User: What chemical problem does this site on the B12-binding domain-containing protein pose? The target sequence is MTQPAQSAPRDPSGPLDVVVTGLPSDAHTWNLVFMQLLLEDLGHHVVNLGPCIAQDEIVESCCKYQPDLLVVSSVNGHGFHDAEQLARALRARWELAGLPAVVGGKLGVHGAEGQAGHHRLLLSAGFDAVFHDEEGLAPFTAFVTALAADRTPPVPAGTRQGATR
The starting design, a 75-residue minibinder, is MDEIKEELREIIEEIIEEFIENDIEYDEMDELFDERFEEVFNNNPELLSEYTRQEIILEVLRPFFRPLRPYFYFI

Predicted starting complex, target first:
């Protein structure tokens, strides 16, 4: 009978390290700020690369930061092509082959048939999920929550458990 | 910088009030934020020599995020 009532170990999933980015042809800023604040409110750490960022800089930032998740958001109607090109560039890097990457916003125009086609092409290019504005935030927050719960903690530096955290 | 932060906060409060009271769309709210903040940045260009627009926006918006959260869509 030695068990303190509340000494449950920390959740092994811990906070995610997330990169949030716009796309090269989109100058919008507020969508990125809102996504950052949402992720921070969910308990995660965010690096926000901002709008109008070159594709190569996004890729190199992902290599540099080694995040748990890349979130791409674009609202200017040109995002589909930039996003597709980015996904292919990400997956061409061996360092990023396993990086979970998602995209959302208003990425293209045209009716439901066009959106369904763009959705499939973005998944084929390498995104793990595509979120559209009409779905609300719940699918995205569920994705992030599931990703955080599925994260394997570092094993085994051997000495980190309980010593320095 | 404190006067400018206060001006930006007043802008946020005005736009939030309009969004809630007048049921404007999120895209319209986003455009109003861009328009009003750019006016402040244009009148105070020295802010952008030390901080990015994004850094300033984040600092000022953070206290208002939770009241706004129910209105956000992934765009």
């Amino acid at each position: 009978m030695t068990q303190p009532a509340q000494s449950a170990p920390r959740d092994p999933s811990g906070p995610l390290d997330v990169v949030v980015t716009g796309l090269p042809s989109d100058a919008h800023t507020w969508n990125l700020v809102f996504m950052q604040l949402l992720l921070e409110d969910l308990g995660h750490h965010v690096v926000n690369l901002g709008p109008c960022i070159a594709q190569d800089e996004i890729v190199e930032s992902c290599c540099k930061y080694q995040p748990d998740l890349l979130v791409v958001s674009s609202v200017n109607g040109h995002g589909f092509h930039d996003a597709e090109q980015l996904a292919r560039a990400l997956r061409a890097r061996w360092e990023l082959a396993g990086l979970p990457a998602v995209v959302g916003g208003k990425l293209g125009v045209h009716g439901a048939e066009g959106q369904a086609g763009h959705h499939r092409l973005l998944l084929s290019a390498g995104f793990d999920a595509v979120f559209h504005d009409e779905e609300g935030l719940a699918p995205f927050t569920a994705f992030v929550t599931a990703l955080a719960a599925d994260r394997t903690p570092p094993v085994p530096a051997g000495t980190r458990q309980g010593a320095t955290r | 910088m404190d006067e400018i932060k206060e001006e930006l906060r007043e802008i946020i409060e005005e736009i939030i009030e309009e969004f809630i009271e007048n049921d404007i769309e999120y895209d319209e709210m986003d455009e109003l934020f861009d328009e009003r903040f750019e006016e402040v940045f244009n009148n105070n260009p020295e802010l952008l020599s030390e901080y990015t627009r994004q850094e300033i926006i984040l600092e000022v918006l953070r206290p208002f995020f939770r009241p706004l959260r129910p209105y956000f869509y992934f765009i």

Reply: The binder has to cover a helix with exposed hydrophobic side chains, target W30, F34 and L37, while accommodating the acidic E40 and D41 near one end and the basic K106 on a loop. Every structure and binding outcome here is computed, not measured.

User: Is it correct to say that the F65Q mutant outbinds the starting design?

Reply: Yes, in the prediction. On binder helix 4, glutamine keeps phenylalanine's packing against target L37 and L38 but no longer touches D41. Removing a purely nonpolar ring from beside that acid may help, and binder E25 also gains a salt bridge to target K106. This becomes the parent sequence.

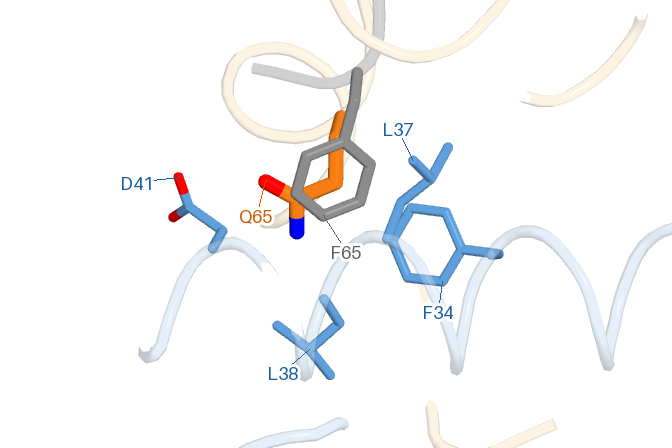
F65Q beside target F34, L37, L38 and D41, with the old side chain gray, the new one orange and target residues blue. Each close-up shows one of several predicted models, with close polar atoms joined by dashes; only those that persist from model to model count as bonds in the text.

User: Is combining E25D, Y26E and D34W neutral for binding?

Reply: No, it is predicted to be very detrimental. The shorter D25 loses the bridge to target K106. Binder Y26 packs on target N31 and V75, whereas E26 puts a negative charge near target D133. W34 gives up aspartate's hydrogen bond to target W30. Any of these could contribute, and the parent sequence stays.

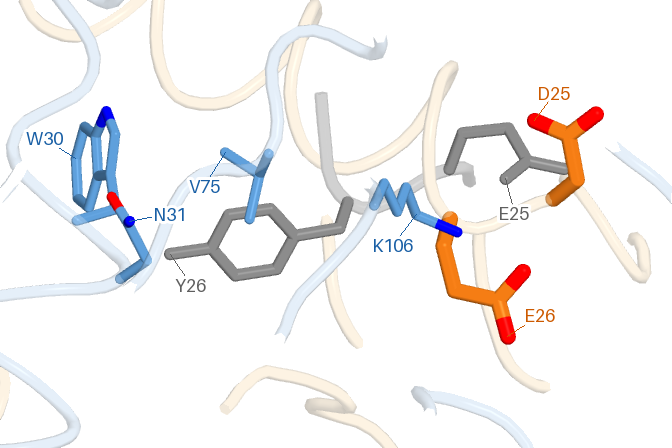
Y26E and E25D with target W30, N31, V75 and K106.

User: What is the verdict on F37H with L61A?

Reply: Strongly detrimental, as modelled. Binder F37 and L61 both lie against target W30, and L61 also meets L37. Histidine leaves the tryptophan and alanine hardly reaches either residue, so the pair probably strips away hydrophobic cover.

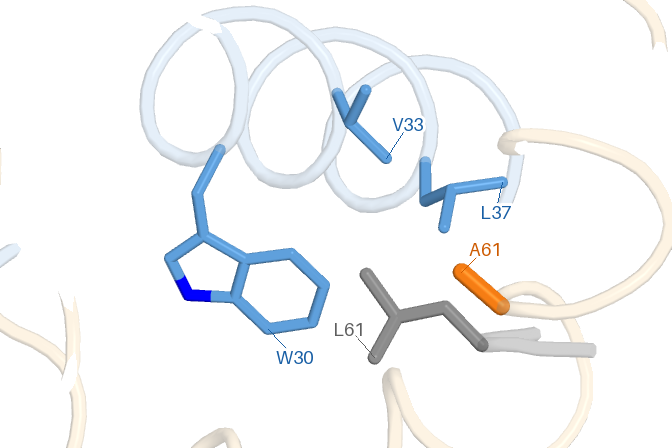
L61A with target W30, V33 and L37.

User: Would I75Q be a step backward?

Reply: Yes, predicted binding worsens greatly. The binder's C-terminal isoleucine rests against target N31, F34 and M35, and its backbone hydrogen-bonds to S73. An amide may suit that largely nonpolar spot poorly, but the mutant cannot be placed reliably, so its contacts are unknown.

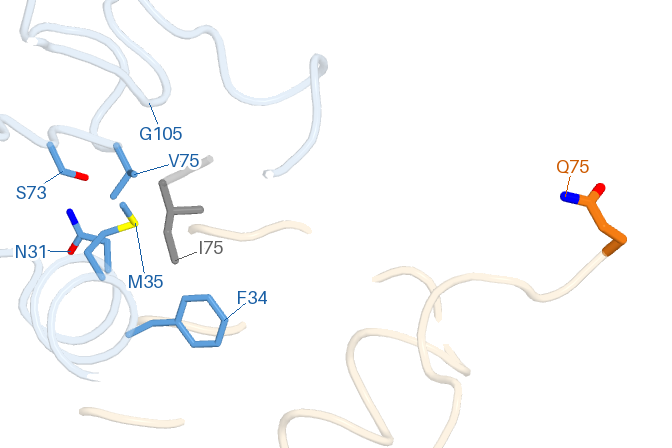
I75Q, overlaid on the parent sequence's pose, with target N31, F34, M35, S73, V75 and G105.

User: If R69L goes in, is the complex more or less stable?

Reply: Less stable, by prediction. Arginine on helix 4 forms a salt bridge with target D41 while packing against L38 and L137. Leucine keeps only L137, suggesting that this position benefits from reach and positive charge.

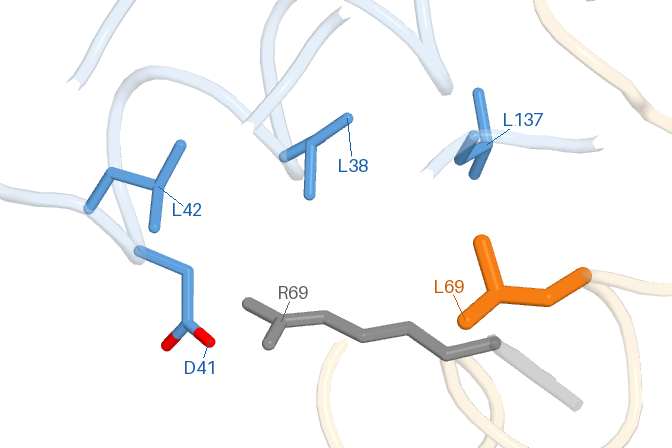
R69L with target L38, D41, L42 and L137.

User: Does D30T with F33Q improve binding?

Reply: No, computed binding is worse. On helix 2, binder D30 packs against target H28 and W30 and hydrogen-bonds to the W30 backbone, while threonine only brushes H28. Q33 still meets W30, as phenylalanine does. The clearer loss is at position 30, though neither substitution is tested alone.

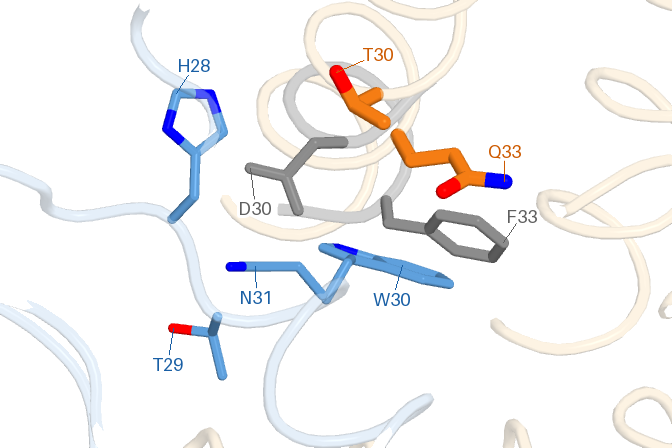
D30T and F33Q with target H28, T29, W30 and N31.

User: Is it correct that F37Y with F74N outperforms the parent sequence?

Reply: No, it is predicted to underperform. Y37 fails to keep phenylalanine's hold on target W30. In the binder's tail, F74 lies among target M35, V103, F131 and F140, a hydrophobic patch that the small, polar asparagine largely vacates. Both losses plausibly matter.

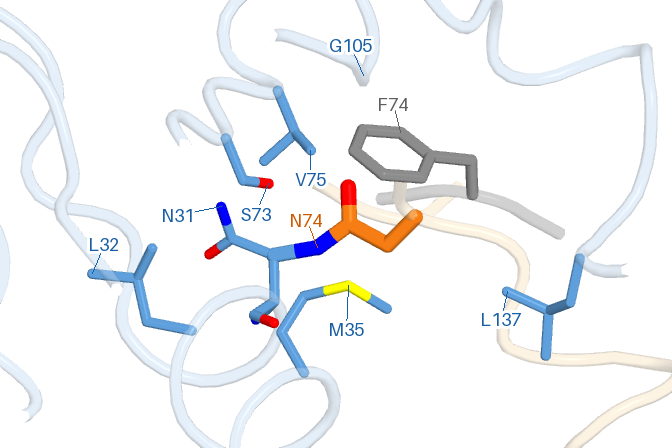
F74N with target N31, L32, M35, S73, V75, G105 and L137.

User: Are M29F, F33G and Q65Y neutral together?

Reply: No, they are predicted to be beneficial. Binder M29 has no lasting contact, but F29 reaches target W30 and F34, perhaps replacing the cover that G33 gives up on W30. Y65 keeps target L37 and L38 and adds D41, where its hydroxyl may be more welcome than a bare ring. The credit cannot be divided, and all three enter the parent sequence.

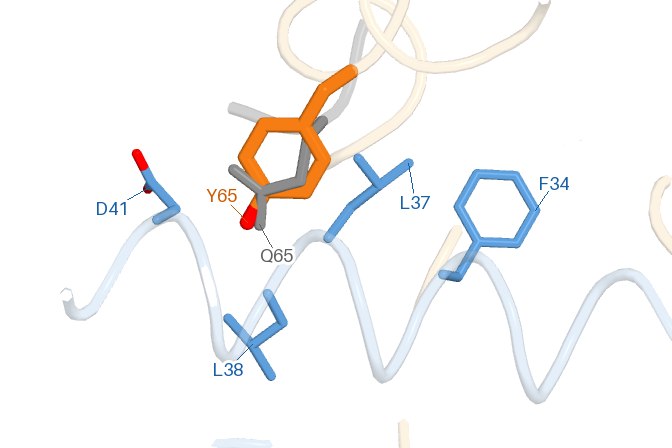
Q65Y with target F34, L37, L38 and D41.

User: And the verdict on F72Y?

Reply: Neutral, in the model. Either ring at this tail position packs against target F34, so the hydroxyl seems to add little. The parent sequence keeps F72.

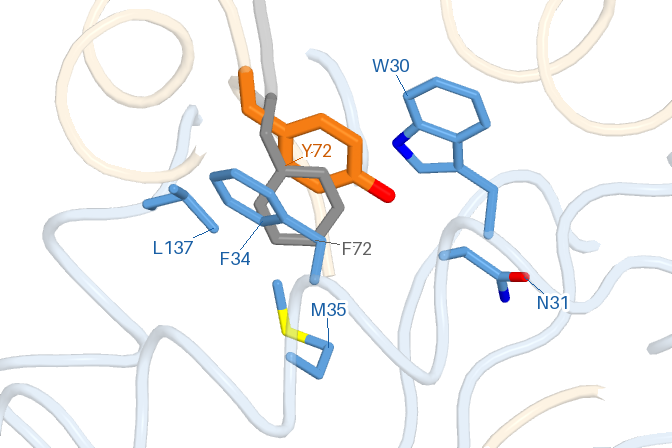
F72Y with target W30, N31, F34, M35 and L137.

User: Would D30L with P70N set the binder back?

Reply: No, it is a predicted step forward. Leucine trades aspartate's hydrogen bond to the target N31 backbone for packing across W30, N31 and F34. It may cover those rings in a way the shorter threonine does not. Binder position 70 has no lasting target contact either way, but P70N could act indirectly, and neighboring R69 regains its bridge to target D41. Both substitutions are carried forward.

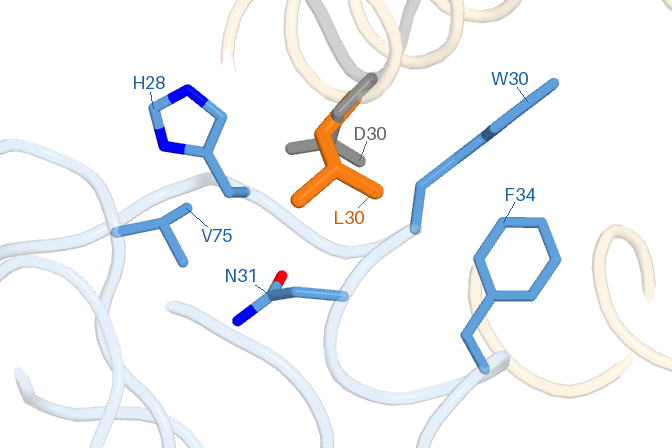
D30L with target H28, W30, N31, F34 and V75.

User: Do I57E, Y65R and I75Y make the complex more or less stable?

Reply: The prediction is less stable. Binder I57 packs on target T29, W30 and V33, while glutamate only hydrogen-bonds to T29. R65 gains a salt bridge to target D41 but loses L38. Y75 keeps the backbone bond to target S73 yet leaves M35, F131 and F140, which I75 now occupies. The new polar contacts apparently fail to repay the lost packing.

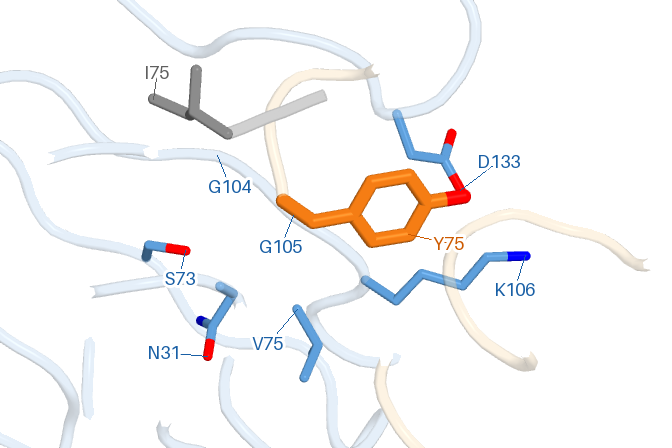
I75Y with target N31, S73, V75, G104, G105, K106 and D133.

User: Does combining Y65G, Y73Q and F74N improve binding?

Reply: No, modelled binding is far worse. Glycine surrenders nearly all of tyrosine's packing on target L37, L38 and D41. Q73 loses a backbone hydrogen bond to target L137, and N74 loses phenylalanine's contacts with G105, K106 and D133. Removing these rings probably loosens both helix 4 and the tail.

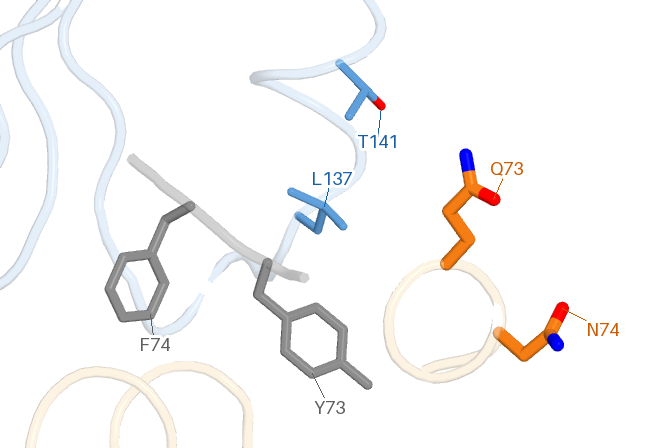
F74N and Y73Q near target L137 and T141, with the old binder overlaid on the new pose.

User: Is it correct that R69L with I75Q beats the parent sequence?

Reply: No, it is predicted to underperform badly. L69 finds target F34 and L38 but cannot bridge to D41. Q75 loses isoleucine's hydrophobic seat and its backbone bond to target S73. This agrees with how each substitution fares alone.

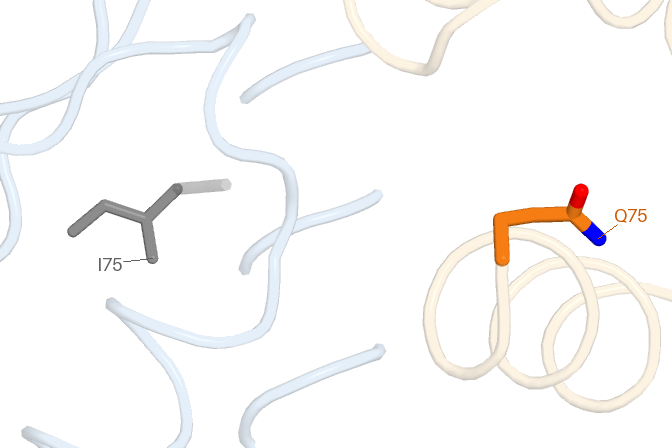
I75Q, with the old binder overlaid on the new pose and no target residue close enough to draw.

User: Is the set L58R, Y73Q and I75Q neutral?

Reply: Yes, about neutral in the prediction, so the parent sequence stays. On helix 4, R58 exchanges leucine's packing on target V33 and L37 for a bridge to E40, which binder R62 loses. Q73 and Q75 both let go of the target. Binder Y26, L61 and Y65 gain packing, but the contacts do not really explain why I75Q is tolerated here.

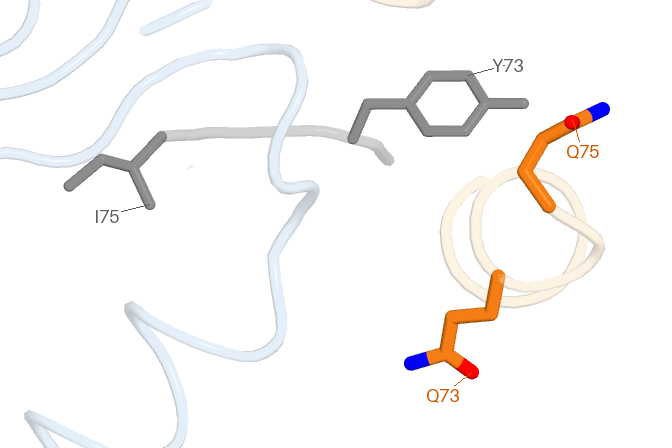
I75Q and Y73Q, with the old binder overlaid on the new pose and no target residue near enough to show.

User: What is the verdict on E31L, F37K and L61W?

Reply: Severely detrimental, as computed. Binder E31 hydrogen-bonds to target H28, F37 packs on W30, and L61 meets W30 and F34. Leucine cannot make that bond, lysine brings charge to a nonpolar contact, and tryptophan may be too bulky. These remain guesses, because no reliable binding arrangement emerges.

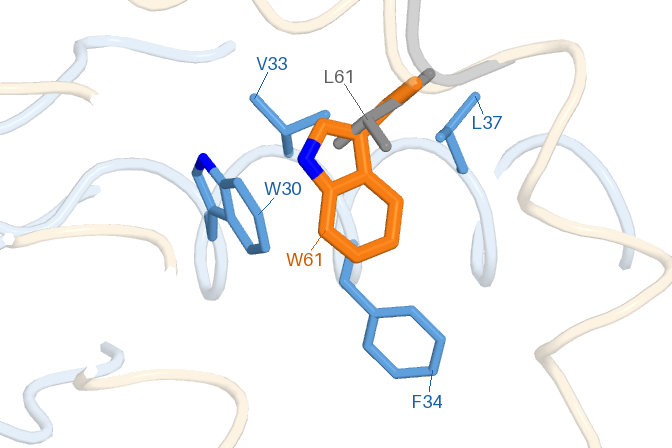
L61W with target W30, V33, F34 and L37.

User: Would L58R with Y73Q be a step backward?

Reply: Yes, binding is expected to worsen. Again R58 leaves target V33 and L37 and takes E40 from binder R62, so one salt bridge merely replaces another. Q73 loses the backbone bond to target L137. Why adding I75Q offsets these losses is unclear.

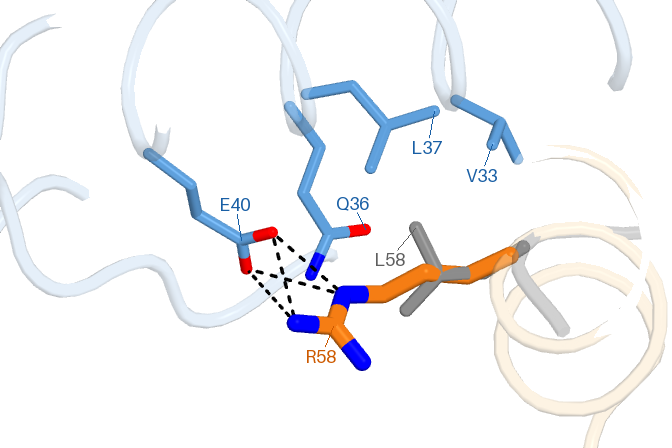
L58R with target V33, Q36, L37 and E40.

User: With Y71I, is the complex more or less stable?

Reply: Less stable, according to the model. Neither residue, at the end of helix 4, holds a target contact, so any effect is presumably indirect. Binder F29 and L30 both lose target F34, though the contacts do not reveal why.

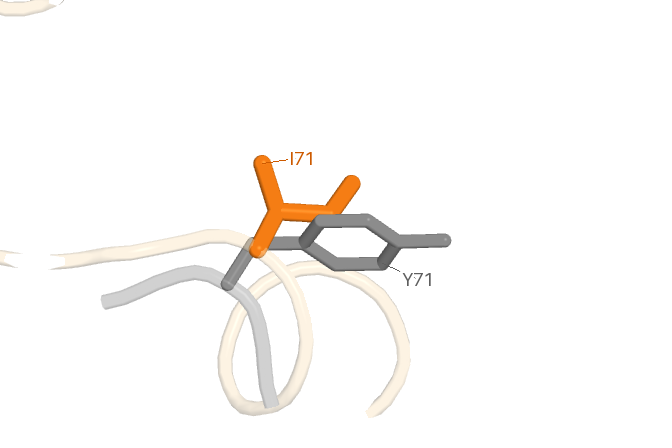
Y71I, with no target residue within drawing range.

User: Which design comes out best, and what does this target want?

Reply: The best carries M29F, D30L, F33G, F65Y and P70N. It is predicted to bind far better than the start, with a confidently modelled interface. Its sequence is MDEIKEELREIIEEIIEEFIENDIEYDEFLELGDERFEEVFNNNPELLSEYTRQEIILEVLRPFYRPLRNYFYFI

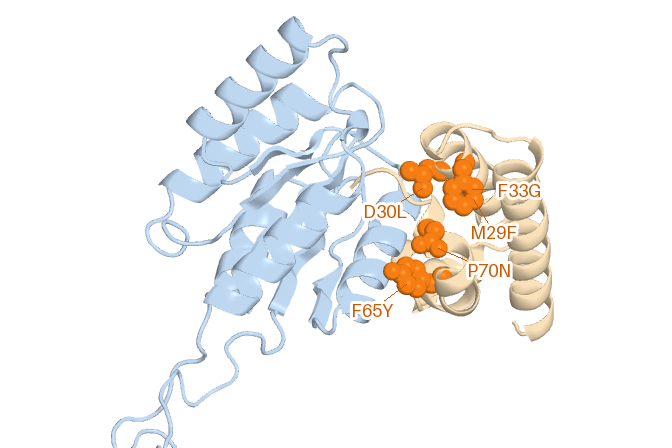
The final complex, with the target pale blue, the binder pale orange and side chains that differ from the start as orange spheres.

The predictions favor hydrophobic cover over target W30, V33, F34 and L37, supplied by aromatic binder F29 and F37 and aliphatic L30, I57, L58 and L61. Much of that evidence comes from combined substitutions, so individual contributions are uncertain.

At the acidic edge, they favor binder R69 against target D41, R62 against E40, and a tyrosine at 65 that spans both the target's leucines and D41. In the tail, they favor keeping Y71 through F74 aromatic and I75 against target M35, F131 and F140, although one mutant tolerates glutamines at 73 and 75.

They generally disfavor shrinking or charging the side chains at binder 37, 57 and 61, placing an acid near target D133, and giving up hydrophobic packing just to add a polar contact.